User: A phenylalanine sits among the nonpolar residues and arginines of a site on PriA, the replication restart protein of Chlamydia trachomatis serovar D. What suits a minibinder aimed there?

The target is the helicase ATP-binding domain: SLVAEQFQTCLLFGVTGSGKTEVYLQVIRKARALGKSVILLVPEVALTIQTLSFFKMHFGSEVGVLHYKLSDSERTQTWYKASRGLINIIIGPRSAIFCPIQNLGLIIVDEEHDSAYKQSDLPPFYQARDVAVMRGKMTNATVILGSATPSLESYTNALSKKYTLSVL

The starting binder is: SREKHIKQGQQLYKLYKATKQMVIESGSESEKDDLAELDEELKDFVRVYRMNLGVTKEEFFQIFEEAFQ

This is the structural model for those sequences.
């Protein structure tokens, strides 16, 4: 169901160390095997060298990173490469949801670290998960919402079968 | 193809506008800051699609204005 040709949203519940990253790897591999590209959204402070190295080790040069330290030129080049099909997996903060990647089939929103960063309750902001669901609907892409503490809204949607629920 | 780029760009432009509307409807005290962030992201998007299509900024918005029907 995670790789269906139709739009669907999956809530992936799992605590730290539950294997969420391995699940992300597996679904990204499946999306890429189907010729579909991937956007992986992470909170900017959770974008670590270890996480980036892990995905680059598995997918090589088709991984692009939209880190806050990129120069304007580097960011533009990364977006341009994505728009041309040279980058098929984008990893970045919430703004990466607007990246013009070609043949998008999978969007993963990793919210695992949101509760750890409630200290920065400013700025108020658009919710990355809501924008990701909108883009998934527009592009008929699968959306995976990963969380150790799913929001009440996401959990309620899973109970009403708007989302498919998976527990690790 | 050029048509595929234009179609995707129209979808993304719709996404930007829908996201801006969500921010406005939220009634957030930081609405101005969120809208400014989205406007900066829109500049990056416009820049890339201008590179891909070889068009001016004005031509870009003319091409994608249909997304608001």
């Amino acid at each position: 169901s995670l790789v269906a040709e139709q739009f669907q949203t999956c809530l992936l519940f799992g605590v730290t160390g539950s294997g969420k990253t391995e699940v992300y790897l597996q679904v990204i591999r499946k999306a890429r095997a189907l010729g579909k590209s991937v956007i992986l959204l992470v909170p900017e402070v959770a974008l670590t060298i270890q996480t980036l190295s892990f995905f680059k080790m598995h997918f090589g040069s088709e991984v692009g990173v939209l880190h806050y330290k990129l120069s304007d030129s580097e960011r533009t080049q990364t977006w341009y490469k994505a728009s041309r099909g040279l980058i098929n997996i984008i990893i970045g903060p919430r703004s990466a949801i607007f990246c013009p990647i070609q043949n998008l089939g999978l969007i993963i929103v990793d919210e695992e670290h949101d509760s750890a960063y409630k200290q920065s309750d400013l700025p108020p902001f658009y919710q990355a998960r809501d924008v990701a669901v909108m883009r998934g609907k527009m592009t008929n892409a699968t959306v995976i919402l990963g969380s150790a503490t799913p929001s009440l809204e996401s959990y309620t949607n899973a109970l009403s079968k708007k989302y498919t629920l998976s527990v690790l | 193809s050029r048509e595929k780029h234009i179609k995707q760009g129209q979808q993304l432009y719709k996404l930007y506008k829908a996201t801006k509307q969500m921010v406005i409807e939220s009634g957030s005290e930081s609405e101005k800051d969120d809208l400014a962030e989205l406007d900066e992201e829109l500049k990056d998007f416009v820049r890339v699609y201008r590179m891909n299509l070889g068009v001016t900024k004005e031509e870009f918005f003319q091409i994608f204005e249909e997304a608001f029907q």

Advisor: That residue is target Phe98. The 69-residue binder lays its first two helices across it, with helix 1 reaching target Met134 and Met138, and helix 2 reaching target Trp79 and Tyr80. Nothing here is assayed, so every structure and every effect on binding is a model's prediction.

User: If we make Gln11Phe, Met22Leu and Leu38Met in the binder, do we lose affinity?

Advisor: Yes, predicted affinity falls sharply. In the baseline, the best design so far, Gln11 hydrogen-bonds to the backbone of target Met138, Met22 rests against target Asp130 and Met134, and Leu38 covers target Phe98 and Tyr126. The mutant has no reliable placement, and no single mutation can be blamed.

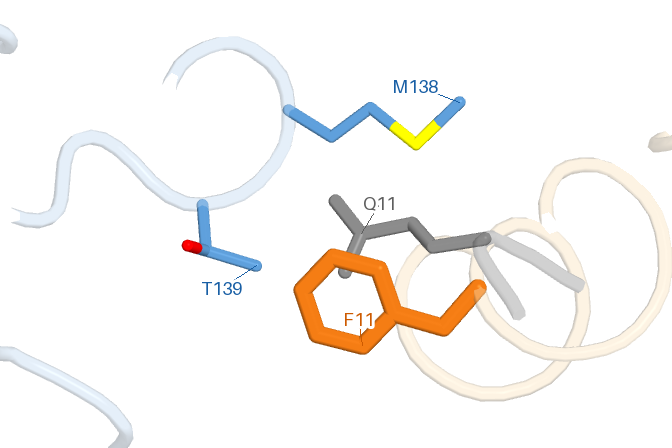
Gln11Phe is overlaid on the baseline pose near Met138 and Thr139, with the old side chain gray, the new one orange and target residues blue. Dashes in these pictures mark polar contacts in a single prediction; the text counts only contacts that most of the models share.

User: Does the Phe45Glu mutant bind more strongly or more weakly?

Advisor: Much more weakly, by prediction. Phe45, on helix 2, only grazes target Trp79, so that contact explains little. The mutant's pose is uncertain; a charge may be costly in nonpolar surroundings, or may unsettle the binder's own core.

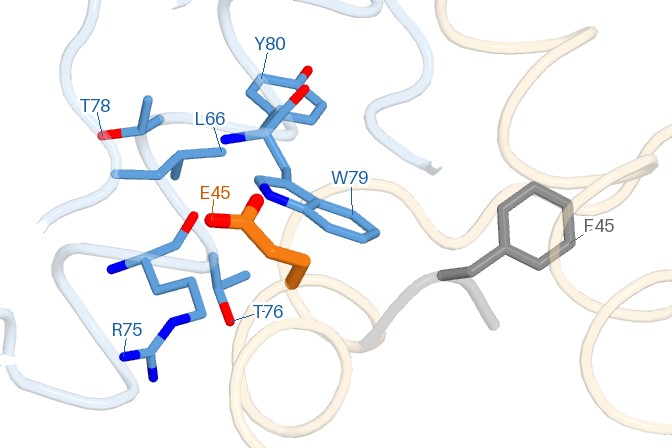
Phe45Glu is overlaid on the baseline pose near target Arg75, Trp79 and Tyr80.

User: In short, what is the expected effect of Asn52Gly?

Advisor: Essentially none is expected. Asn52, on helix 2, hydrogen-bonds to target Ser83, while glycine just brushes target Tyr80 and Arg84. Binder Arg47 also leaves target Thr76, but binder His5 gains a bond to the Ser83 backbone, which may compensate.

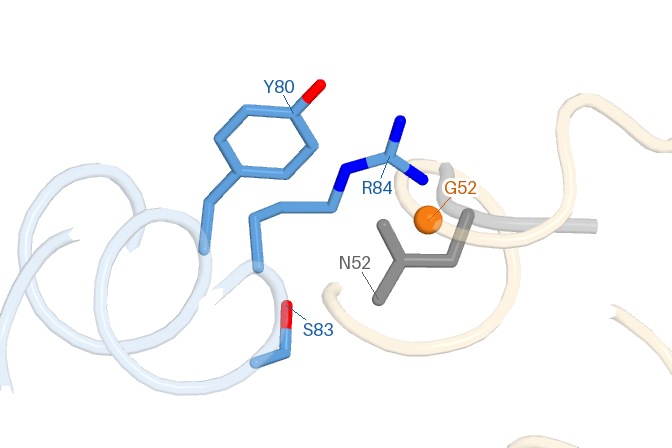
Asn52Gly is shown with target Tyr80, Ser83 and Arg84.

User: Would swapping the baseline for the Leu12Phe mutant improve our hit?

Advisor: No, it is a large predicted setback. Leu12, on helix 1, fits against target Pro100 and Arg135. With phenylalanine the model finds no convincing complex, perhaps because the rigid ring is too bulky for that space.

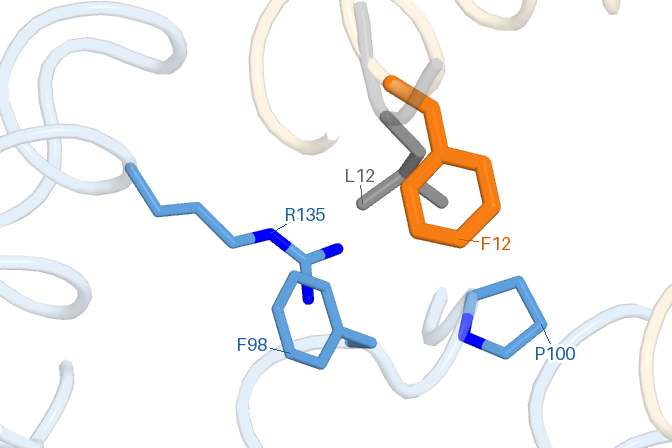
Leu12Phe is overlaid on the baseline pose near target Phe98, Pro100 and Arg135.

User: If we make Asp44Val, do we lose affinity?

Advisor: No, predicted affinity rises greatly, and this mutant becomes the baseline. Aspartate, on helix 2, touches target Trp79; valine lies against both Trp79 and target Arg75. Elsewhere, binder Gln8 gains a hydrogen bond to the backbone of target Pro100, and binder Asp34 a salt bridge to target Arg94. Valine may help by thinning a cluster of acids that includes binder Glu41.

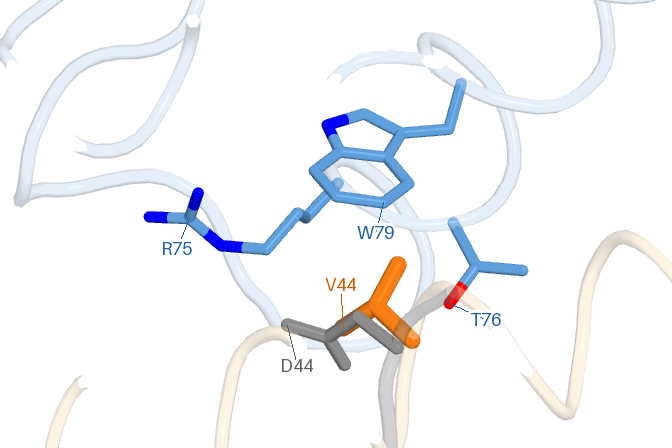
Asp44Val is shown with target Arg75, Thr76 and Trp79.

User: Which word fits binding with Glu37Trp, stronger or weaker?

Advisor: Neither; it is predicted to be about equal. Glu37, on helix 2, forms a salt bridge with target Arg94 and a hydrogen bond with target Tyr126. Tryptophan instead spreads over target Ser95, Phe98, Pro123, Pro124 and Tyr126, so added packing plausibly offsets the lost polar bonds.

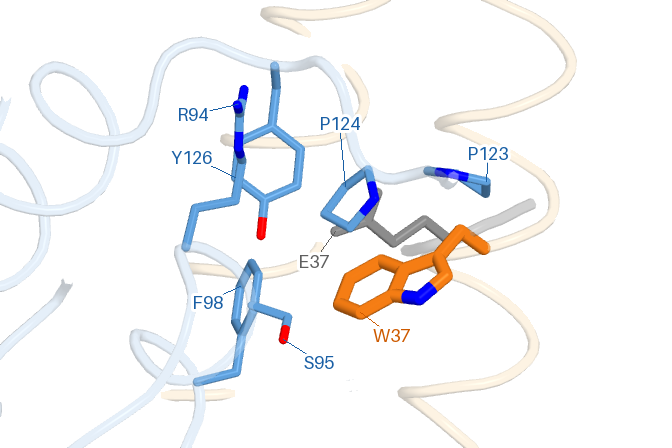
Glu37Trp is shown with target Arg94, Phe98, Pro124 and Tyr126.

User: What effect should we expect from Glu41Val?

Advisor: It is expected to enhance binding, and it joins Val44 in the baseline. Glu41, on helix 2, pairs with target Arg75 and touches target Ser95. Valine gives up both and meets target Phe98, while binder Glu37 settles against target Arg94 and Ser95. A compact nonpolar group beside the ring seems worth more than the salt bridge.

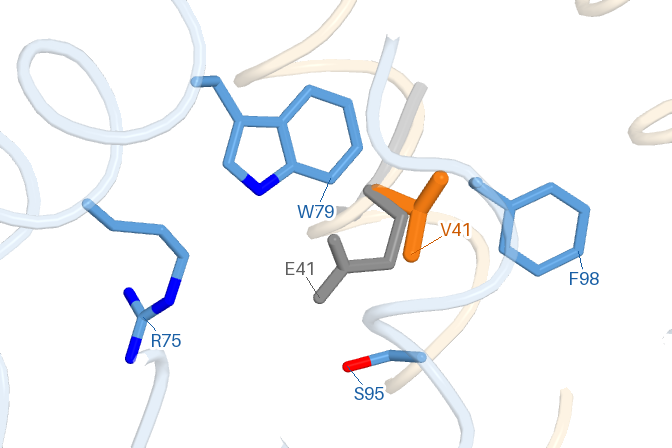
Glu41Val is shown with target Arg75, Trp79, Ser95 and Phe98.

User: Would a mutant with Val44Asp, Phe45Leu and Phe60Leu improve on the baseline?

Advisor: Yes, it is a predicted improvement, and all three mutations carry forward. The restored Asp44 keeps valine's contacts with target Arg75 and Trp79 and adds a salt bridge to Arg75, which binder Glu40 now pairs with too. Aspartate may suit better once Glu41 no longer claims that arginine. Leu45 sits against Trp79, which phenylalanine only skimmed, and position 60, on helix 3, has no lasting target contact either way. Their separate contributions are unknown.

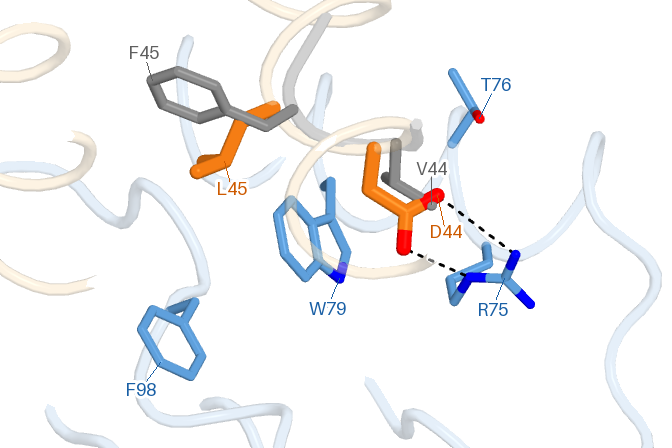
Val44Asp and Phe45Leu are shown with target Arg75, Thr76, Trp79 and Phe98.

User: Does Asp34Leu cost us affinity?

Advisor: No, predicted affinity is kept. This helix 2 position loses its salt bridge to target Arg94 but stays on target Tyr126 and adds target Phe125, apparently an even trade.

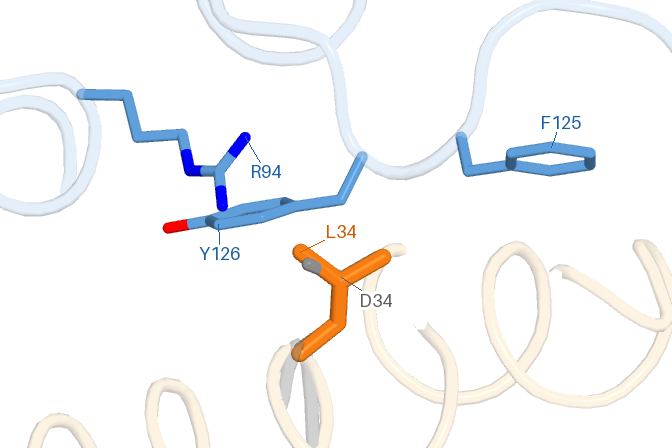
Asp34Leu is shown with target Arg94, Phe125 and Tyr126.

User: Is binding stronger or weaker with Glu29Leu?

Advisor: Neither; modelled binding is about equal. The position lies in a binder loop, where neither side chain holds a contact with the target.

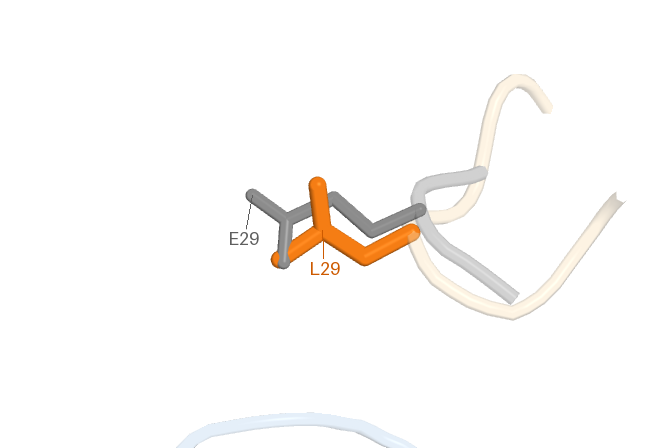
Glu29Leu is shown with no target residue near enough to draw.

User: Briefly, what is Asp44Glu expected to do?

Advisor: It is expected to have no real effect. Glutamate still lies against target Arg75 and Trp79 and adds a hydrogen bond to target Thr76. That may balance the loss of the salt bridges to Arg75 from binder positions 40 and 44.

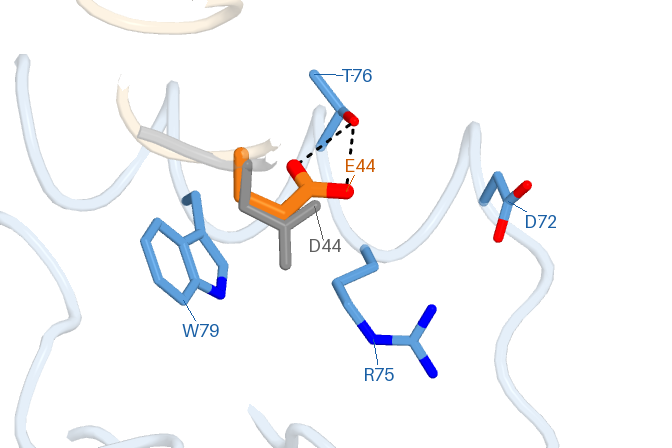
Asp44Glu is shown with target Asp72, Arg75, Thr76 and Trp79.

User: Would replacing the baseline with the Val41Phe mutant help?

Advisor: No, the prediction is a severe setback. Phenylalanine keeps valine's contact with target Phe98 and adds target Ser95, but binder Glu37 loses its packing against target Arg94 and Ser95, and binder Glu40 its bridge to target Arg75. The larger ring probably crowds its neighbours.

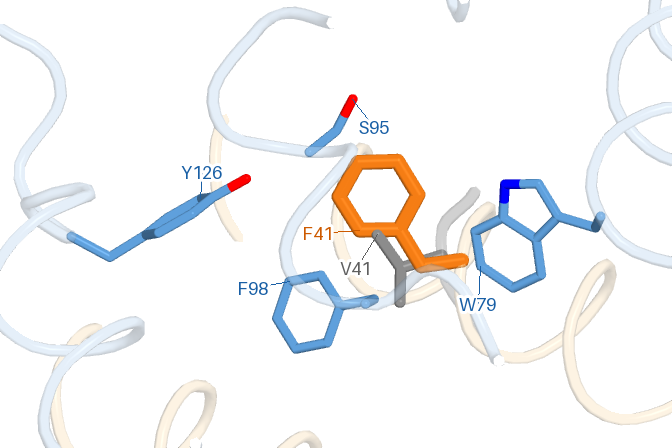
Val41Phe is shown with target Trp79, Ser95, Phe98 and Tyr126.

User: If we combine Ser30Asp, Asp34Leu and Asn52Leu, do we lose affinity?

Advisor: No, computed affinity holds. Loop position 30 loses a faint touch on target Pro124 and Phe125. Leu34 drops the bridge to target Arg94 but stays on target Tyr126, and Leu52 replaces hydrogen bonds to target Ser83 and Arg84 with packing. Small opposing effects could be hidden here.

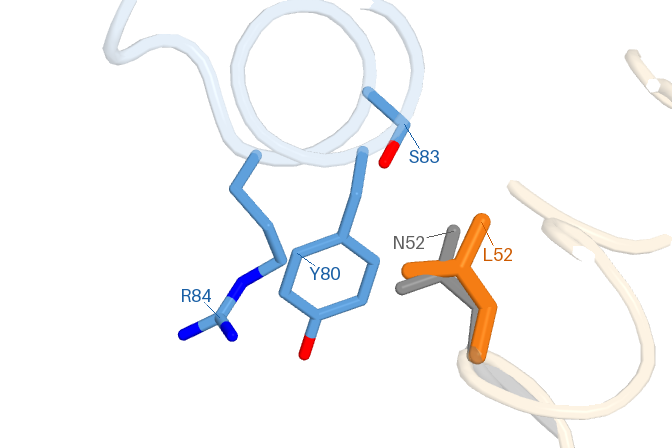
Asn52Leu is shown with target Tyr80, Ser83 and Arg84.

User: Pick the word for Asp34Glu: stronger or weaker?

Advisor: Neither; the prediction is about level. The longer acid gives up the bridge to target Arg94, instead touching target Pro124 and hydrogen-bonding to the backbone of target Tyr126. Position 34 appears to have several comparable options.

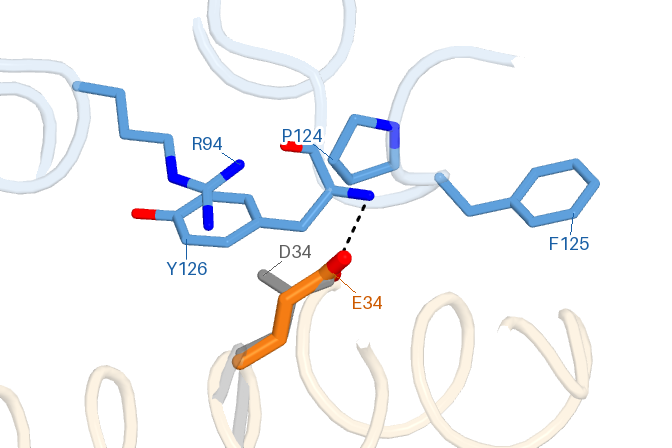
Asp34Glu is shown with target Arg94, Pro124, Phe125 and Tyr126.

User: What is the expected effect of Arg47Glu?

Advisor: Binding is expected to stay much the same. Arg47, on helix 2, pairs with target Asp72 but sits near the like charge of target Arg75. Glutamate rests on target Thr76 instead, so losing an attraction and a repulsion together may cancel out.

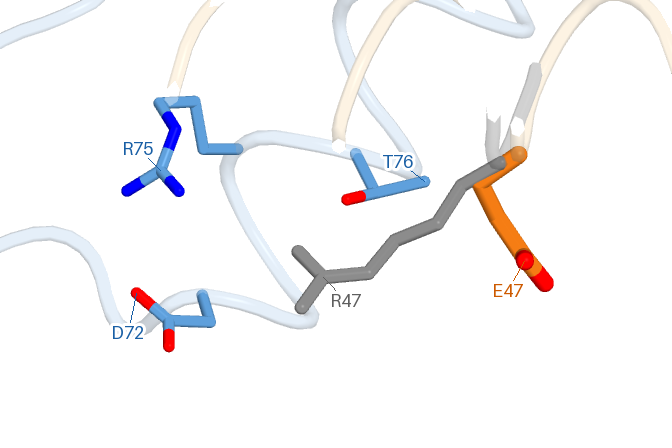
Arg47Glu is shown with target Asp72, Arg75 and Thr76.

User: Would switching to the Glu40Gln mutant improve our hit?

Advisor: No, it is predicted to be a lateral change. Glu40, on helix 2, is attracted by target Arg75 but lies close to target Asp72. Neutral glutamine simply leans on Arg75, presumably shedding a benefit and a penalty alike.

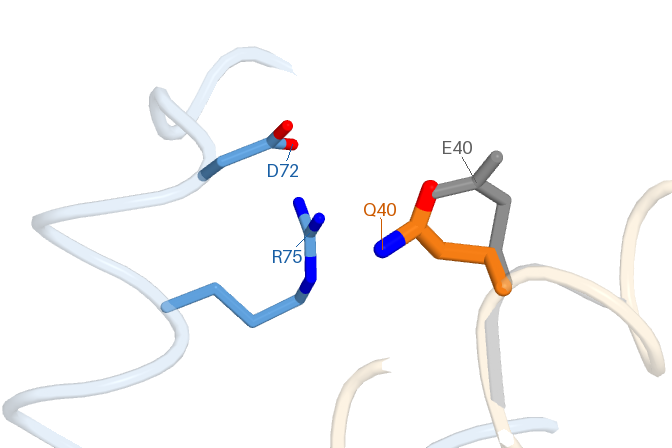
Glu40Gln is shown with target Asp72 and Arg75.

User: If we make Tyr16Glu, do we lose affinity?

Advisor: Yes, predicted affinity drops steeply, and the binder cannot be placed with confidence. Tyr16, on helix 1, makes only light contact with target Phe98, too little to explain this. Glutamate may bring charge into the nonpolar patch or disturb the binder's fold.

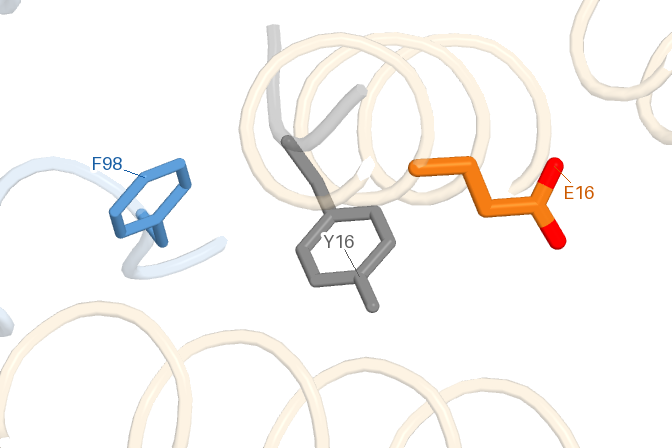
Tyr16Glu is overlaid on the baseline pose near target Phe98.

User: With Ala18Ile, Asp44Gln and Asn52Leu together, is binding stronger or weaker?

Advisor: Neither; it is computed to be about equal. On helix 1, Ile18 makes fuller contact with target Met134 than alanine does. Gln44 exchanges the salt bridge to target Arg75 for hydrogen bonding to target Thr76, and Leu52 again packs where asparagine bonds to target Ser83 and Arg84.

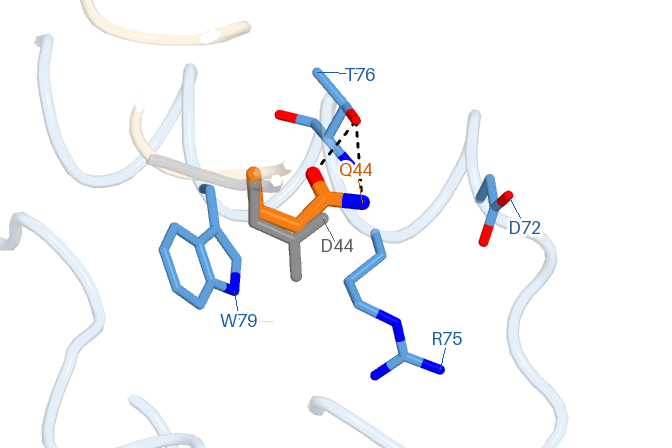
Asp44Gln is shown with target Asp72, Arg75, Thr76 and Trp79.

User: Which design is best overall?

Advisor: It is the baseline carrying Glu41Val, Phe45Leu and Phe60Leu, with position 44 back at aspartate. It is predicted to bind far better than the starting binder.

Its sequence is: SREKHIKQGQQLYKLYKATKQMVIESGSESEKDDLAELDEVLKDLVRVYRMNLGVTKEELFQIFEEAFQ

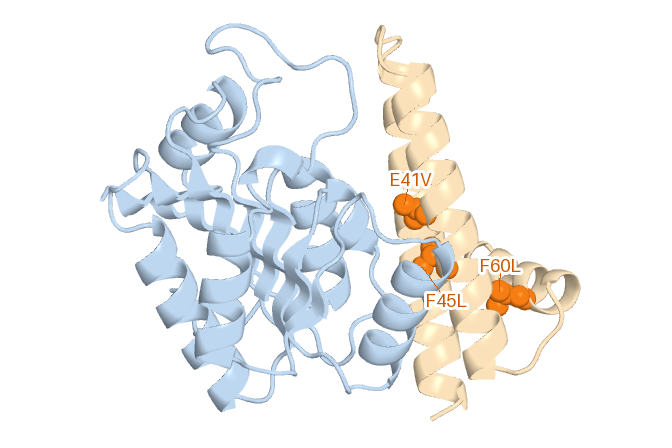
The final complex is shown with the target pale blue, the binder pale orange and side chains that differ from the start as orange spheres.

User: What does this target want from a binder?

Advisor: The predictions favor a closely fitted aliphatic surface around target Phe98, supplied by binder Leu12, Leu15, Thr19, Leu38 and Val41. Binder Leu45 and Val48 extend it over target Trp79, though Leu45 is only tested alongside other mutations. At the borders, binder Gln8 bonds to the target loop from Pro100 to Gln102, and binder Glu37 pairs with target Arg94. The roles of Gln8, Leu15, Thr19 and Val48 rest on modelled contacts alone.

Binder position 44 favors a side chain that lies against target Arg75 and Trp79: valine beats aspartate beside Glu41, while acids or glutamine serve comparably in the final design. Binder positions 29, 34, 37, 40, 47 and 52 tolerate the replacements tried, with no predicted gain.

The predictions argue against phenylalanine at binder positions 12 and 41, glutamate at 16 and 45, and the combination of Gln11Phe, Met22Leu and Leu38Met. They favor keeping the centre nonpolar and modest in size, with charges left at the rim.